Client: The target is 3-isopropylmalate dehydratase from Bacteroidota, possibly a single domain of it.

Target sequence: MYVRDLNGQQIEVTNLDQAIKQTGLFKEYSHKDESFSEFDKKQKAYWADMYEKLVALKERLSPH

Starting nanobody, numbered sequentially rather than by an antibody scheme: QVQLVESGGGLVQAGGSLRLSCAASGSISGIFLVGWYRQAPGKERELVAAIYLLLGYTYYADSVKGRFTISRDNAKNTVYLQMNSLKPEDTAVYYCAASDLDTRATYWGQGTQVTVSS

Predicted complex (target, then binder):
Amino acid sequence: MYVRDLNGQQIEVTNLDQAIKQTGLFKEYSHKDESFSEFDKKQKAYWADMYEKLVALKERLSPH
Amino acid sequence: QVQLVESGGGLVQAGGSLRLSCAASGSISGIFLVGWYRQAPGKERELVAAIYLLLGYTYYADSVKGRFTISRDNAKNTVYLQMNSLKPEDTAVYYCAASDLDTRATYWGQGTQVTVSS
């Protein structure tokens, strides 16, 4: 199954639960080295967007 | 501890190609993100490309998009940077850096020189 990312690219998702877990960690990640601060800011935004889309996808696929 | 060894640098004519390798060894189980950085004399070190090892997501600086490709070989614990259509402004020392998810530490290689002649 596929999810469109923040850059408009289609990303294949082969394990939805694992993807939700990993993106949940990445959206909160910061390097100790402050020279990464701008990179960390951009990556957090990217992964927060992906996380929301994956959670929404899981909710749509939930069995009744 | 994590050890990173870059290789594949050298002298190449403009328009040419090089492939850099970053081989990782040691306590690498926590490493989730690998990036290539470069630094030219008198300039600040800049991010070139990065890859998230688990998801395979890749990130590129605008200056290299479409010319450079980052990839991995998990069996060899190695990350590659394929550099095509090289320009003199790509001349720099290229470093790989590995990021640990739990400790948030960064490990750096010693760098490999890339020189692109006009």

Consultant: All structures and binding outcomes here are computed predictions, not assay measurements.

Client: What does L55S/Y57I/L101E do to the starting binder?

Consultant: Predicted binding is much weaker, so the start remains the baseline. Binder Leu55 lies against target Gln22, Phe26 and Trp47, whereas serine makes no lasting contact. Ile57 keeps target Trp47 but loses Tyr46, and Glu101 only grazes target Tyr29, where leucine rested. Stripping nonpolar cover from these aromatic rings probably hurts.

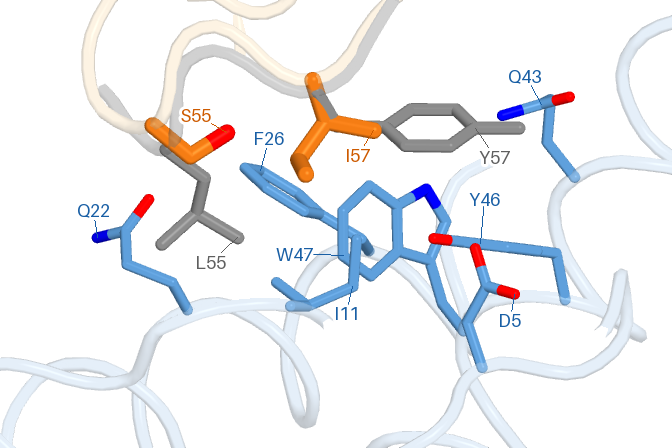
Binder replacements Y57I and L55S near target Phe26, Tyr46 and Trp47, with old side chains gray, new ones orange and target residues blue. Only one of the repeated predictions is pictured each time, with dashes for its possible hydrogen bonds; the description keeps to bonds found in a majority of the models.

Client: How does Y57D/R104Y fare?

Consultant: It is predicted to be severely damaging. Binder Asp57 hydrogen-bonds to target Tyr46 but sits near target Asp5, where like charges may repel. Binder Tyr104 still meets target Tyr29 and Lys32, yet the hydrogen bonds from Arg104 to the target backbone at Ser30 and Lys32 disappear.

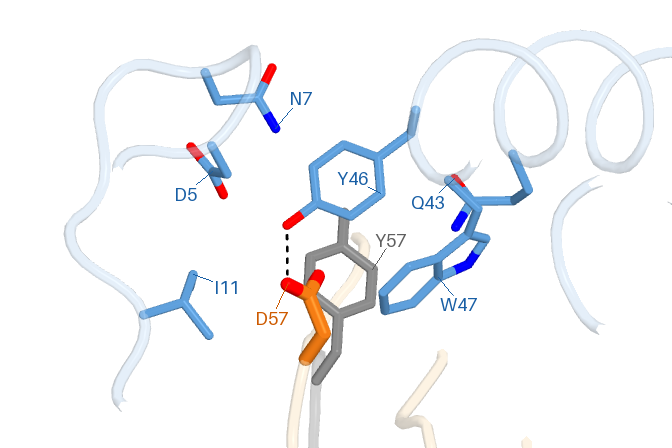
Y57D beside target Asp5, Tyr46 and Trp47.

Client: And I28T/G30S/S99G?

Consultant: This design underperforms badly in silico. Binder positions 28 and 30, in CDR1, have no stable target contact before or after. In CDR3, Gly99 gives up serine's hydrogen bond to target His31. That loss, or a more flexible loop, could be responsible, though the CDR1 replacements may act indirectly.

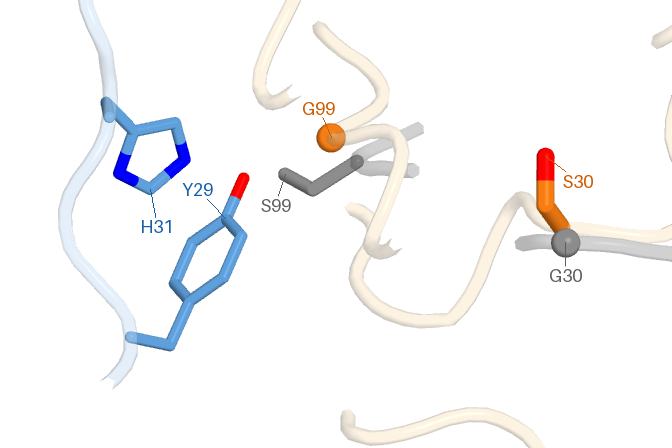
S99G and G30S with target Tyr29 and His31.

Client: What about L54F/Y57H/R104G?

Consultant: Predicted binding is stronger, and this becomes the baseline. In CDR2, Leu54 reached only target Gln22, while the broader phenylalanine also covers Gln18, Ala19 and Phe26. Binder His57 stays against target Tyr46 and Trp47 and hydrogen-bonds to Gln43, a partner that binder Tyr52 no longer bonds to. Gly104 surrenders most of arginine's contacts.

Elsewhere, binder Arg45 gains a salt bridge to target Asp33, and binder Leu55 shifts from target Gln22 and Phe26 to Ile11. The CDR2 gains plausibly outweigh the losses, but no replacement can be credited alone.

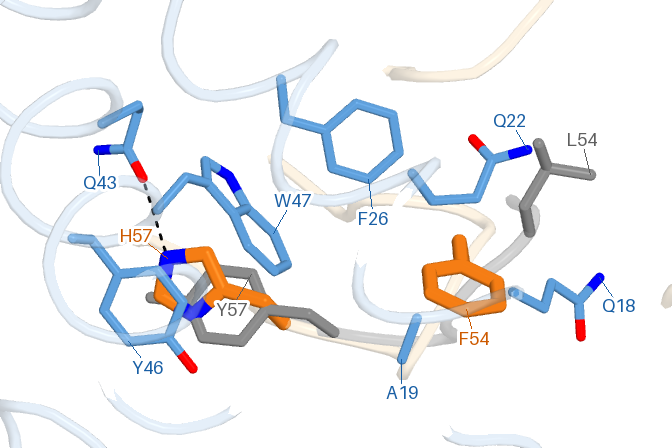
Y57H and L54F with target Gln18, Ala19, Gln22, Phe26, Gln43, Tyr46 and Trp47.

Client: Where does F54Y/S99D lead?

Consultant: It is predicted to be advantageous, and both replacements carry forward. Binder Tyr54 keeps the ring contacts and adds a hydrogen bond to the backbone of target Ala19. Binder Asp99 bonds to target His31 as serine did, perhaps more firmly through its carboxylate. Either could explain the gain, which comes despite losing the binder Arg45 salt bridge and the bond from binder Tyr52 to target Trp47.

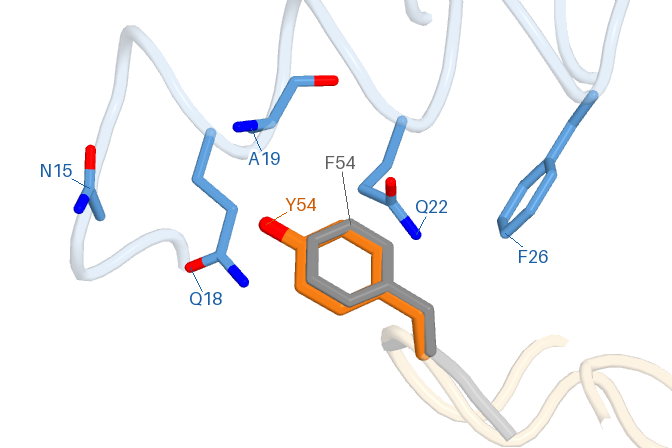
F54Y among target Gln18, Ala19, Gln22 and Phe26.

Client: What happens with H57N/L101K?

Consultant: The pair is predicted to destabilize the complex greatly. Binder Asn57 hydrogen-bonds to target Tyr46 instead of Gln43. Binder Leu101 nestles against target Leu25, Phe26 and Tyr29, but lysine leaves that patch and merely brushes Gln22. A charged side chain seems a poor match for so nonpolar a surface.

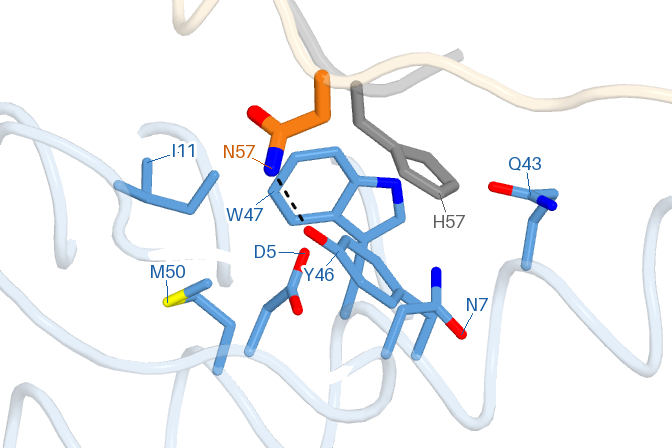
H57N near target Gln43, Tyr46 and Trp47.

Client: How about Y52M/Y54Q?

Consultant: It falls far below the baseline in silico. No reliable pose emerges, so the new contacts are unknown. In the baseline, binder Tyr52 sits against target Phe26, Gln43 and Trp47, and binder Tyr54 lies along the helix bearing target Gln22. Removing both rings probably takes away central support.

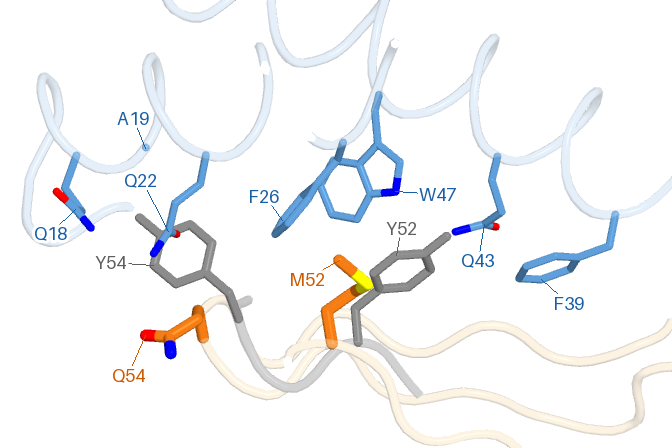
Y54Q and Y52M with target Gln22, Phe26, Gln43 and Trp47.

Client: And Y54L/D99P/G104R?

Consultant: Predicted binding is far weaker, again without a trustworthy pose. Leucine lacks the hydroxyl for bonding to target Ala19, while proline cannot reproduce aspartate's bond to target His31 and may distort CDR3. The effect of binder Arg104 cannot be separated from these.

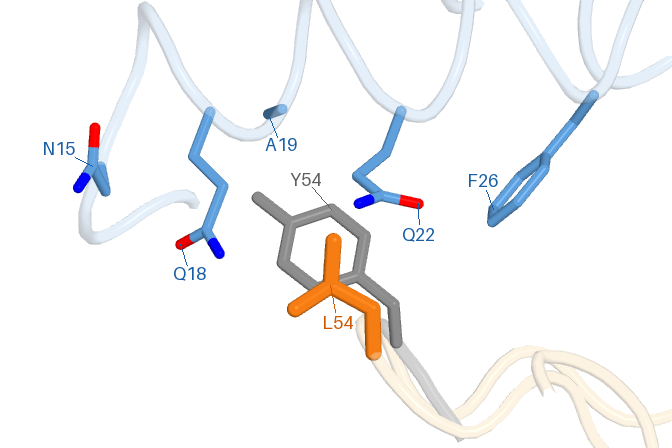
Y54L beside target Gln18, Ala19, Gln22 and Phe26.

Client: What does Y54F/H57Y give?

Consultant: A design that underperforms the baseline by a wide margin in silico. Binder Phe54 retains only target Gln22, and Tyr57 keeps target Tyr46 and Trp47 without bonding to Gln43. Binder Leu55 also loses target Ileu11's company. Phe54 reached further alongside His57, so the bulkier Tyr57 may change how the loop sits.

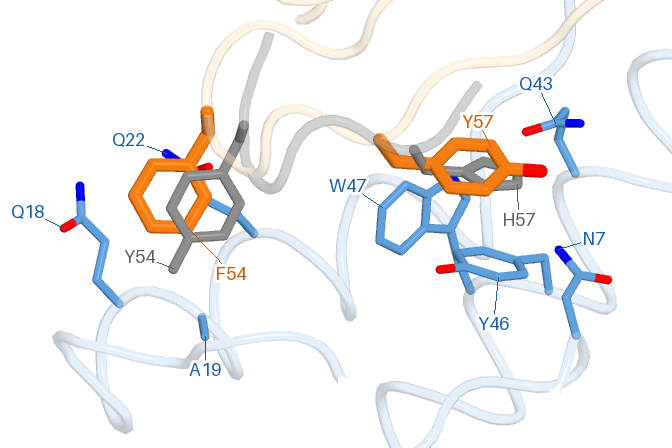
Y54F and H57Y with target Ala19, Gln22, Gln43, Tyr46 and Trp47.

Client: What is the prediction for I28T/I31L/L55G?

Consultant: Much weaker predicted binding. Binder positions 28 and 31 make no persistent target contact either way. Gly55 abandons leucine's contacts with target Ile11 and Trp47, and neighboring binder Tyr54 loses target Gln18 and its bond to Ala19. This suggests that Leu55 both covers nonpolar surface and helps position its neighbor.

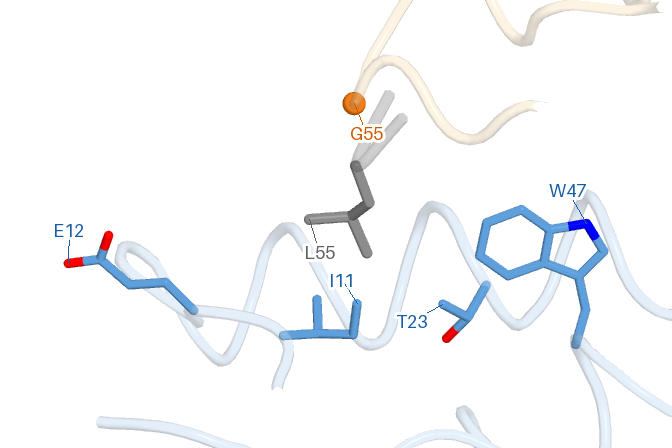
L55G near target Ile11 and Trp47.

Client: How does L33N/G104T compare?

Consultant: It is predicted to be highly damaging. Binder Leu33 leans on target Phe39, and the polar asparagine loses that contact. Binder Thr104, like glycine, only skims target Tyr29 and Lys32, while binder Leu101 slips off target Phe26. Lost hydrophobic contact is a likely cause, although neither replacement is isolated.

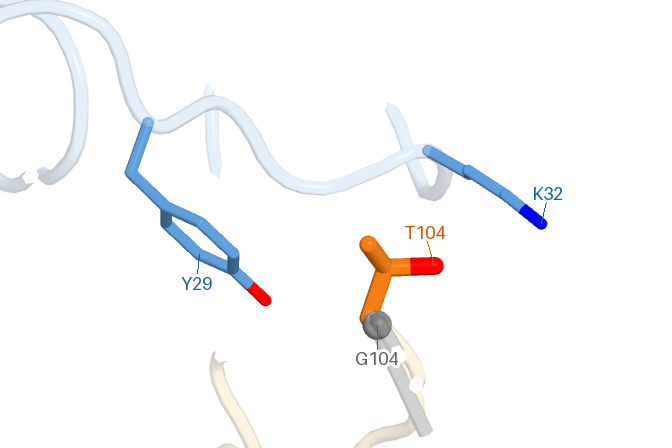
G104T beside target Tyr29 and Lys32.

Client: What about Y54F/H57K?

Consultant: Predicted binding drops sharply. The contacts with the target's helices largely survive, but binder Phe54 cannot hydrogen-bond to target Ala19, and binder Lys57 makes no bond to target Gln43. Covering the same residues appears insufficient without well-placed polar groups.

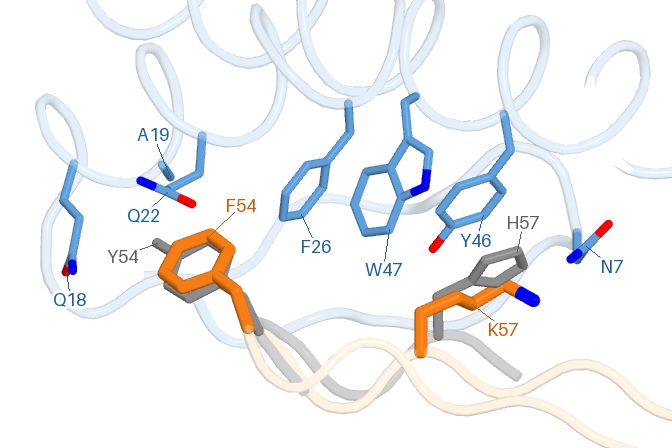
Y54F and H57K with target Ala19, Gln22, Phe26, Tyr46 and Trp47.

Client: And Y52I/H57N?

Consultant: This design underperforms heavily in silico, and its placement on the target is too uncertain to read. Branched isoleucine probably cannot span target Phe26, Gln43 and Trp47 as binder Tyr52 does. Asparagine at binder position 57 also missed the bond to target Gln43 earlier.

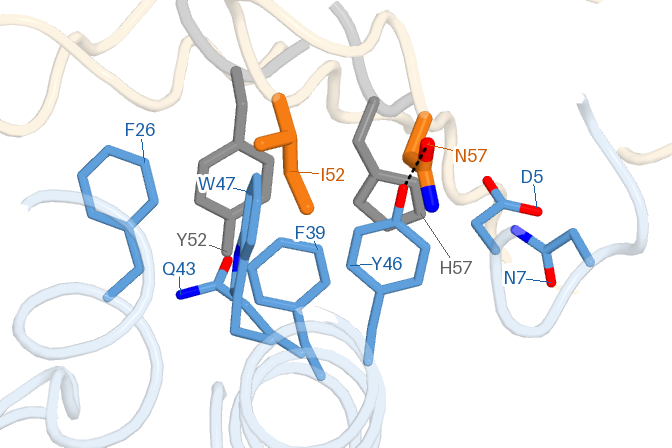
H57N and Y52I near target Phe26, Gln43, Tyr46 and Trp47.

Client: What comes of Y52W/H57T?

Consultant: It is predicted to destabilize the complex markedly. Binder Trp52 keeps tyrosine's neighbors and adds target Phe39, but Thr57 lacks the bond to target Gln43. Binder Leu55 loses target Ile11, and binder Leu101 loses target Tyr29. The larger ring may displace other parts of the interface, or losing histidine may dominate.

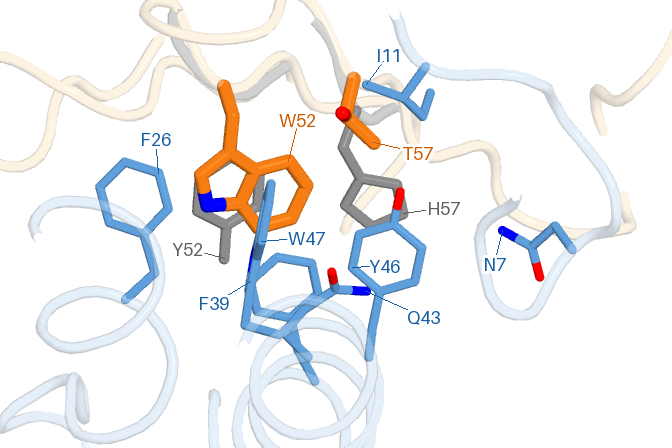
Y52W and H57T among target Phe26, Phe39, Gln43, Tyr46 and Trp47.

Client: How does L33R/Y52R do?

Consultant: Far weaker binding is predicted, with no dependable pose. Binder Leu33 and Tyr52 normally face target Phe39, Phe26 and Trp47. Burying positive charges among those rings would probably be costly.

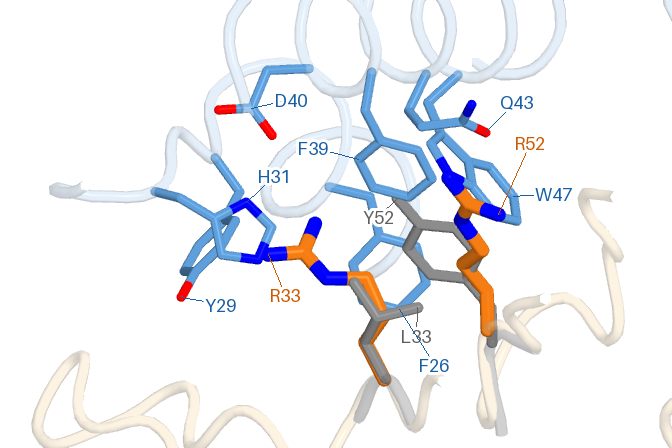
Y52R and L33R laid onto the baseline's pose, with target Phe26, Phe39, Gln43 and Trp47.

Client: And H57M/Y59V?

Consultant: The combination is predicted to be very damaging. Binder Met57 still touches target Tyr46 and Trp47 but does not bond to Gln43. The short Val59 scarcely reaches target Phe39, where tyrosine rested. Binder Tyr52 regains hydrogen bonds to target Gln43 and Trp47, evidently without making up the difference.

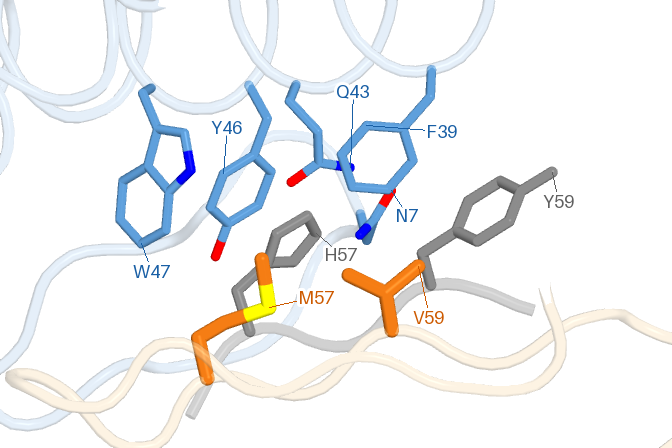
H57M and Y59V with target Phe39, Gln43, Tyr46 and Trp47.

Client: What does I31L/G104R do?

Consultant: It outperforms the baseline in silico, and both replacements are kept. Where glycine hardly reached the target, binder Arg104 lies against target Tyr29 and hydrogen-bonds to the Ser30 backbone. Binder Leu31, like isoleucine, has no sustained target contact. Arginine is the more visible explanation, though Leu31 might help shape CDR1. The earlier R104G may therefore have been a cost hidden by its companions.

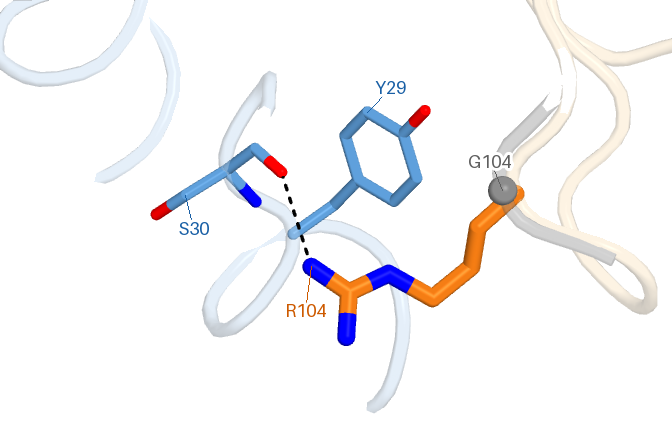
G104R beside target Tyr29 and Ser30.

Client: Which design is best overall?

Consultant: That one, which differs from the start by I31L/L54Y/Y57H/S99D. Its predicted binding is far stronger than the start's, and its interface is modelled with confidence.

Final sequence: QVQLVESGGGLVQAGGSLRLSCAASGSISGLFLVGWYRQAPGKERELVAAIYLYLGHTYYADSVKGRFTISRDNAKNTVYLQMNSLKPEDTAVYYCAADDLDTRATYWGQGTQVTVSS

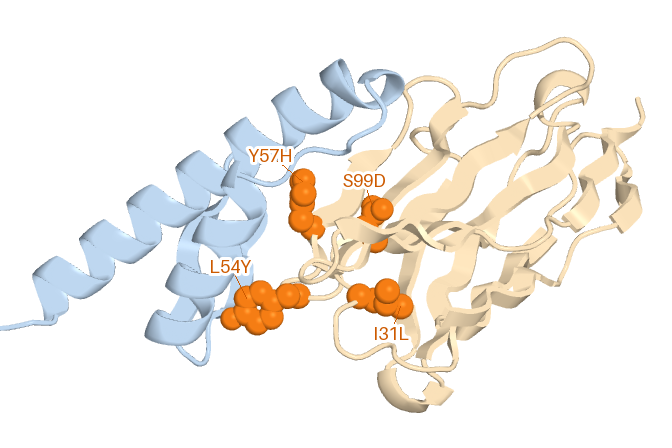
The whole final complex, with the target pale blue, the binder pale orange and side chains that differ from the start as orange spheres.

Client: So what does this target want from a binder?

Consultant: The predictions favor a CDR2 that combines rings with well-placed hydrogen bonds. Binder Tyr52 spans target Phe26, Gln43 and Trp47. Binder Tyr54 covers a helix and bonds to the backbone of target Ala19, while binder His57 meets target Tyr46 and Trp47 and bonds to Gln43.

Around these, they favor hydrophobic cover: binder Leu55 on target Ile11 and Trp47, binder Phe32 and Leu101 on target Phe26 and Tyr29, and binder Leu33 and Tyr59 on target Phe39. Framework Tyr37 and Leu47 meet target Phe36 and Phe39, respectively. In CDR3, they favor a hydrogen-bonding partner for target His31, here Asp99, and the long Arg104 reaching target Tyr29 and Ser30.

They disfavor shrinking those leucines or making them polar, putting charge against the aromatic patches or an acid near target Asp5, and exchanging binder Tyr52 or His57, even for side chains that cover similar ground. Because the replacements come in groups, each preference at a single position remains an inference.